Ranking minibinder mutants against an Hsp90 activator homologue

The target is the Activator of Hsp90 ATPase homologue 1/2-like C-terminal domain-containing protein from Actinomycetes.

Target sequence: MLGSLRAEDGRGVVRLEDRVRAAPDDVWSALTSRDRLAVWLGEVDGDLREGGELRARFVATGWEGVVRVRECRPGERLVVETSTPDQPDGRFEISLDVEGECTHLVVEDHGVPLDQVAAYAAGDQVHVEDLVSHLGGGERCDARARFEVLHPLYQRLGLLG

Starting minibinder sequence: SVKENAKKLIKLAENLEGISEESLGLLKKHFSQVADSDDKNEQVSGFENAIEVLKKIERDNKESPELDFVQKMRELTEKNLEKAKAQ

All structures and changes in binding described here are computed predictions, not measurements.

The first mutant, N5D, puts a negative charge on the binder's helix 1, where Asn5 makes no steady contact with the target. It is predicted to engage the target about as tightly as the starting design, which remains the parent sequence. Asp5 finds no steady partner either, which probably explains the tie. Elsewhere, binder Asp68 and Glu75 pick up contacts with target Leu2 and Met1, respectively, to no evident benefit.

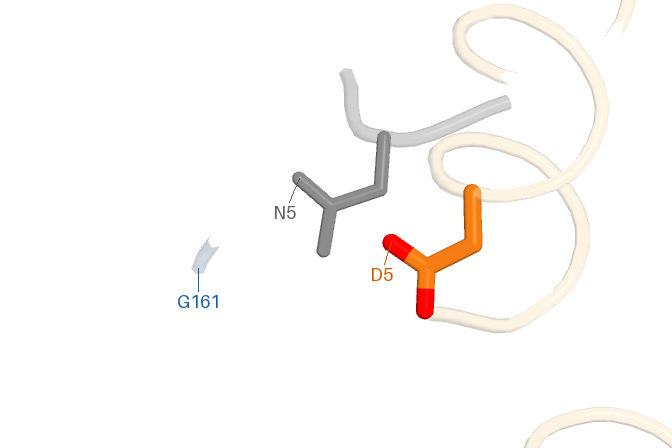
N5D near target Gly161, with the old side chain in gray, the new one in orange and the target's residues in blue. Here and below, any dashes link polar atoms that lie close in one sampled model; the discussion ignores those that don't recur across predictions.

K72G removes a helix 4 side chain. Lys72 rests against target Leu2, Ser4 and Leu157, and hydrogen-bonds to Ser4 and the backbone of Gly3. In the prediction, this mutant underperforms the parent sequence. No reliable bound arrangement emerges, plausibly because glycine gives up those side-chain contacts and also tends to loosen a helix.

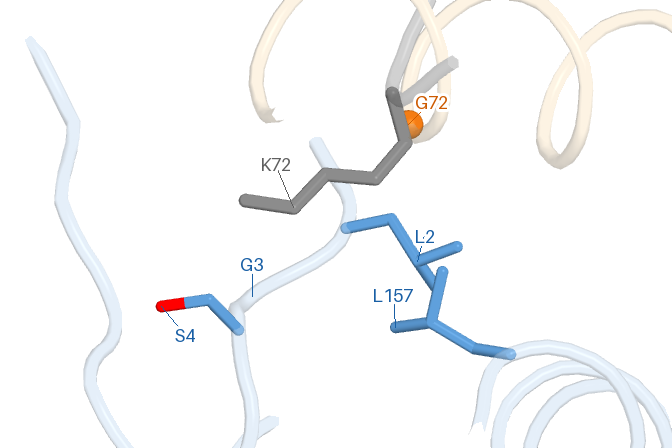
K72G beside target Leu2, Gly3, Ser4 and Leu157.

K72H replaces the same lysine, with its packing and hydrogen bonds, by a polar ring. Computed binding is lower, so Lys72 stays. Again the binder cannot be placed with confidence. Histidine can form hydrogen bonds, but it may lack the reach and flexibility to make the ones lysine does.

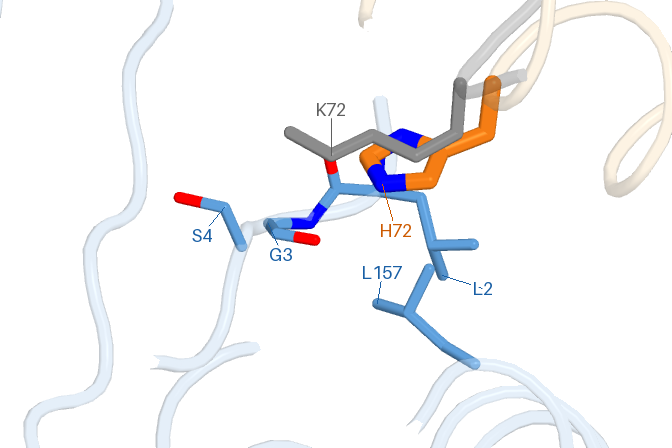
K72H with target Leu2, Gly3, Ser4 and Leu157.

K8H changes Lys8 on helix 1, which only grazes target Leu159 and Leu160. This mutant is expected to bind about as strongly as the parent sequence and is not kept. His8 hydrogen-bonds to the backbone of target Leu157 and lies against Gly158 and Leu160, while binder Asn5 also reaches that last leucine. Extra contacts do not necessarily make a better design.

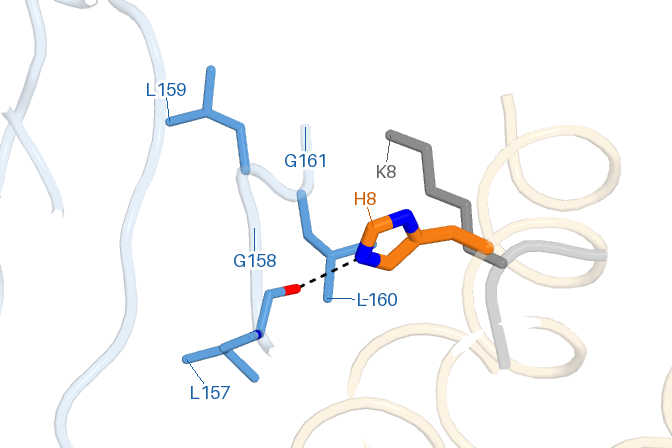
K8H alongside the target stretch from Leu157 to Gly161.

F69L trades an aromatic ring on helix 4 for a smaller, branched side chain. Phe69 sits against target Arg156 and Leu157. The predicted effect is beneficial, and this mutant becomes the parent sequence. Leu69 touches the same residues, so the contacts alone do not explain the gain. Leucine may simply fit the space more comfortably while keeping it hydrophobic.

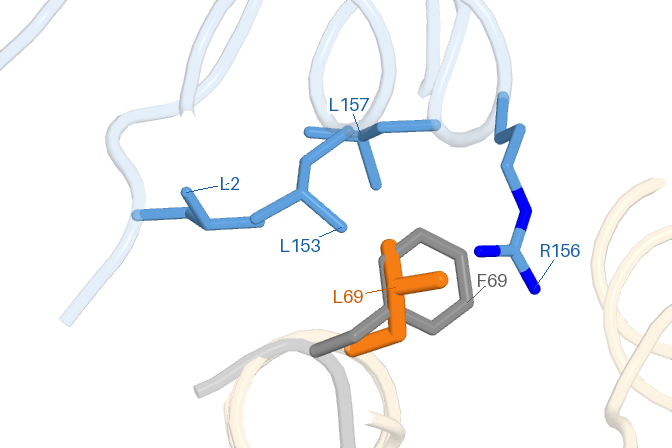
F69L among target Leu2, Leu153, Arg156 and Leu157.

K8R revisits binder Lys8, which in the new parent sequence hydrogen-bonds to the backbone of target Leu159 and leans on Leu160. The binder bearing K8R is modelled to hold the target about as tightly as before, so lysine stays. Arg8 makes the same contacts, as seems reasonable for another long, positively charged side chain.

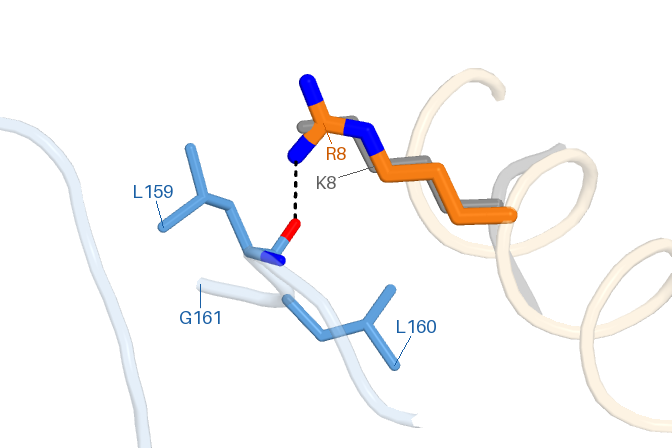
K8R near target Leu159, Leu160 and Gly161.

Q71Y puts a tyrosine on helix 4, where Gln71 just brushes target Met1. The mutant roughly matches the parent sequence in predicted binding and is set aside. Tyr71 hardly touches that methionine either, suggesting that the position is too peripheral for a larger side chain to add much.

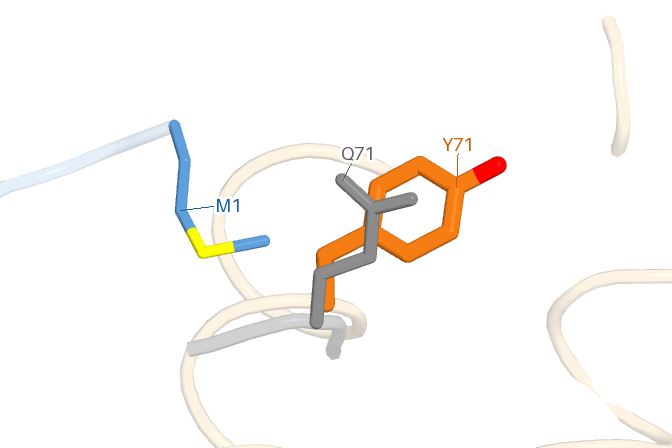
Q71Y next to target Met1.

L12K introduces a positive charge on helix 1 in place of Leu12, which nestles against target Leu157. Predicted binding is far lower, and leucine is retained. The mutant has no dependable bound structure. A likely reason is that a leucine-to-leucine contact excludes water, making it a costly place for a charged group.

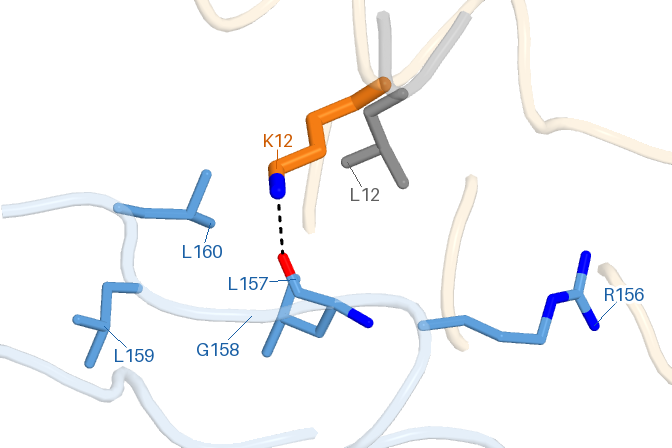
L12K facing the target stretch from Arg156 to Leu160.

D68E lengthens an acidic side chain on helix 4 by one carbon. Asp68 lies against target Leu2. This mutant is predicted to bind more strongly and becomes the parent sequence, now D68E+F69L. Glu68 forms a salt bridge with target Arg146, probably thanks to its longer reach. That appears to outweigh both the nearby negative charge of target Glu129 and the loss of packing between binder Lys72 and target Ser4.

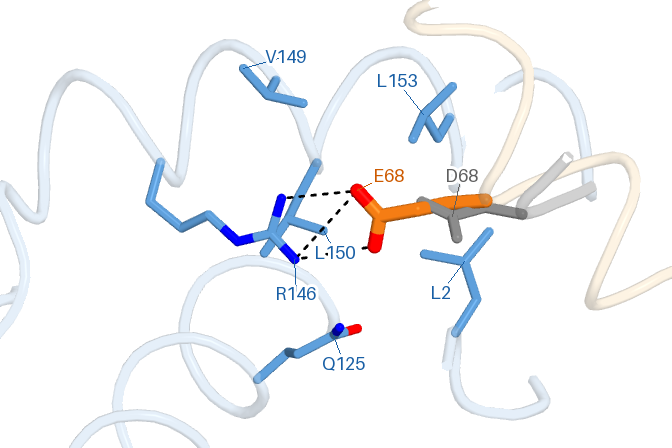
D68E with target residues including Leu2, Gln125 and Arg146.

E17D shortens an acidic side chain in a binder loop, where Glu17 rests on target Arg156. The computed effect is negligible, and glutamate stays. Asp17 only skims the arginine, which suggests that close packing from this loop position contributes little.

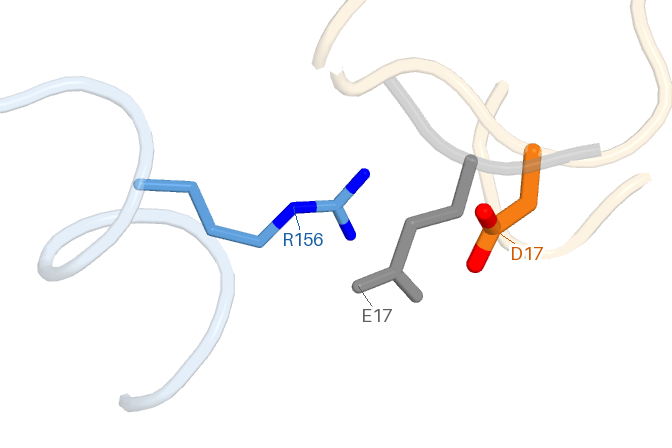
E17D beside target Arg156.

L69W places the largest aromatic side chain where binder Leu69 meets target Arg156 and Leu157. The mutant is predicted to engage the target far less tightly than the parent sequence and is dropped. Its placement on the target is uncertain, but the series points to a size limit: leucine does better than phenylalanine, and tryptophan may not fit at all.

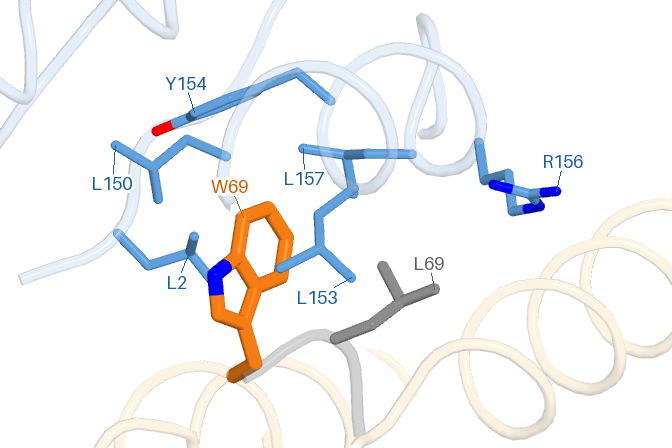
L69W among target residues including Leu2, Leu153, Arg156 and Leu157.

E75I swaps a charge on helix 4 for a hydrophobic side chain. Glu75 lies against target Met1. In modelled binding, the mutant is about level with the parent sequence, which stays as it is. Ile75 touches the same methionine, so this contact seems to accept either kind of chemistry.

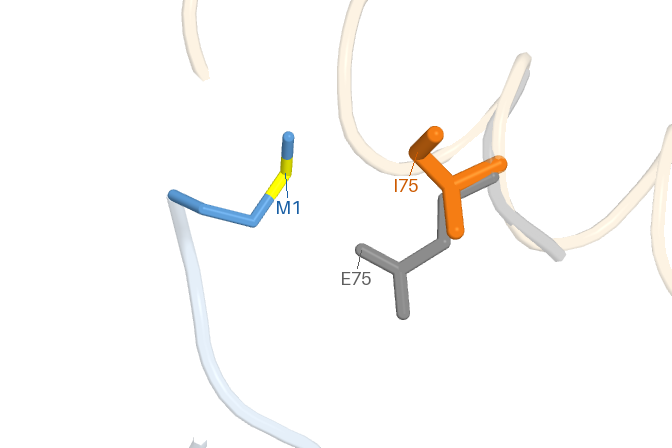
E75I next to target Met1.

L12R puts arginine in place of binder Leu12, which now contacts both Leu157 and Leu160 of the target. Computed binding is much lower, and the mutation is discarded. As with lysine, no trustworthy complex is obtained. Together, the two results suggest that these target leucines need a nonpolar partner and tolerate a long, positive side chain poorly.

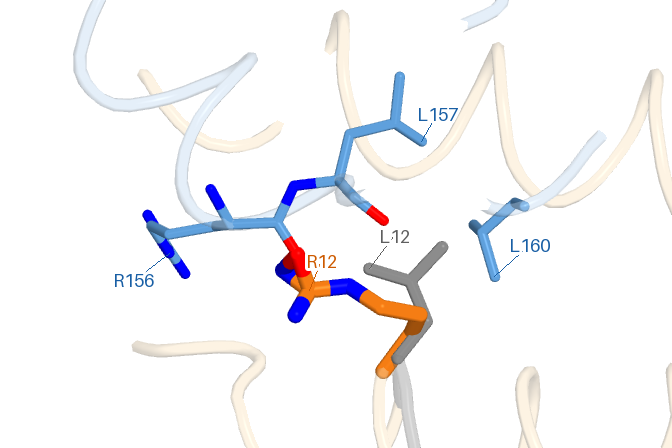
L12R facing target Arg156, Leu157 and Leu160.

L69K gives a flexible, charged side chain to the spot where binder Leu69 touches target Arg156 and Leu157. This mutant is expected to bind far more weakly than the parent sequence, so Leu69 remains. There is no reliable structure from which to read new contacts. Lysine would presumably bury a charge against a leucine and beside a positive arginine, so polarity seems to matter here as well as size.

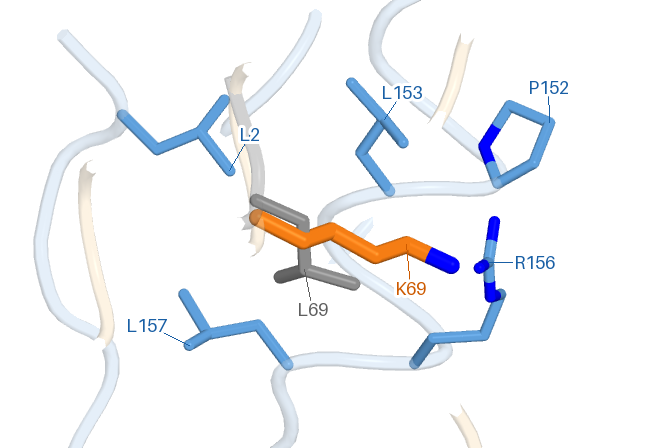
L69K laid onto the pose of the parent sequence, with target Leu2, Pro152, Leu153, Arg156 and Leu157.

E66M puts methionine on helix 4 in place of Glu66, which forms a salt bridge with target Arg156. The predicted effect is favorable, and the mutation joins the parent sequence. Met66 gives up the salt bridge and settles against target Leu153 and Arg156. Binder Leu12 gains packing with that arginine as binder Glu17 loses it, and binder Leu69 now reaches target Leu2. Covering this nonpolar surface, which may include the arginine's hydrocarbon stem, is apparently worth more than the charge pair.

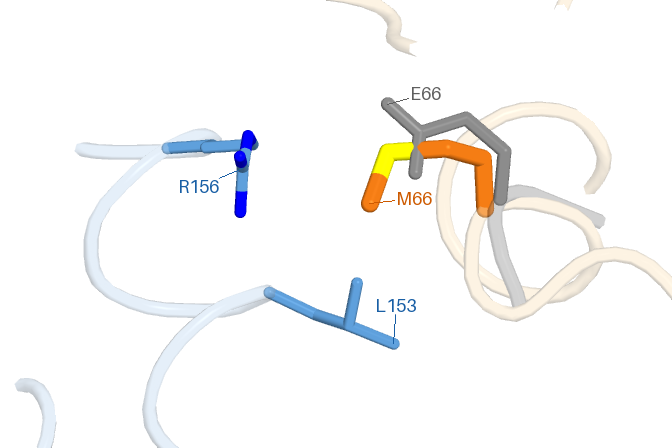
E66M beside target Leu153 and Arg156.

E68W substitutes tryptophan for binder Glu68, which touches target Leu2, sits near Glu129 and pairs with Arg146. The binder bearing it is predicted to hold the target far less tightly than the parent sequence does, so glutamate stays. No convincing bound arrangement is found. The missing salt bridge and the added bulk could both contribute, and this mutant cannot separate them.

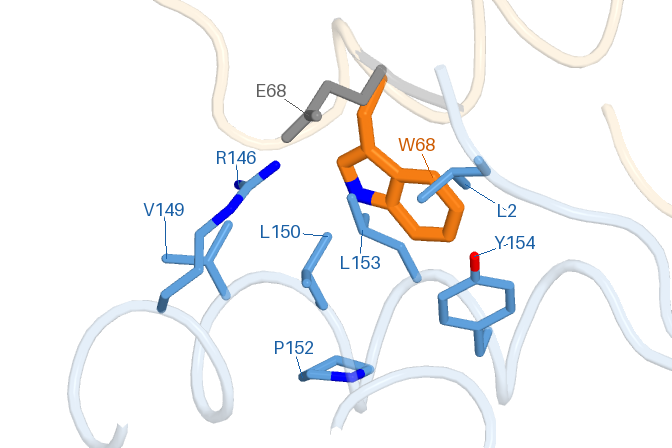
E68W laid onto the pose of the parent sequence, with target residues including Leu2, Arg146, Val149 and Leu150.

The best design overall is E66M+D68E+F69L. Its predicted binding is far better than that of the starting design, and its interface is modelled with confidence.

Final sequence: SVKENAKKLIKLAENLEGISEESLGLLKKHFSQVADSDDKNEQVSGFENAIEVLKKIERDNKESPMLELVQKMRELTEKNLEKAKAQ

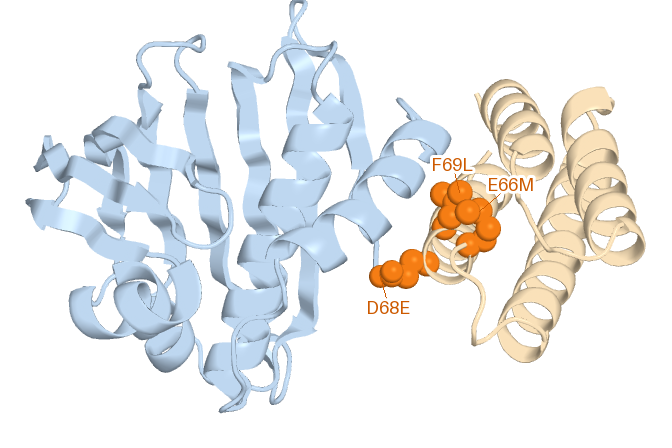
The whole final complex, with the target in pale blue, the binder in pale orange and the side chains changed by E66M+D68E+F69L as orange spheres.

The predictions favor a binder that covers target Leu2, Leu153, Arg156 and Leu157 with medium-sized hydrophobic side chains: Leu12 from helix 1, and Met66 and Leu69 from helix 4. Beside that patch, they favor polar side chains with enough reach. Binder Glu68 pairs with target Arg146, while binder Lys72 hydrogen-bonds to target Ser4 and the backbone of Leu2 and Gly3.

In the final model, target Arg156 also has a backbone hydrogen bond with binder Asn15 and a salt bridge with binder Glu17, and binder Leu76 rests on target Leu160. Positions 15 and 76 are never mutated, so their importance is untested. Binder positions 5, 8, 17, 71 and 75 accept the mutations tried with little predicted change.

What the predictions disfavor is a positive charge at binder position 12 or 69, tryptophan at 68 or 69, and glycine or histidine in place of Lys72. For this target, they reward a snug nonpolar center flanked by a long acidic side chain at 68 and a lysine at 72.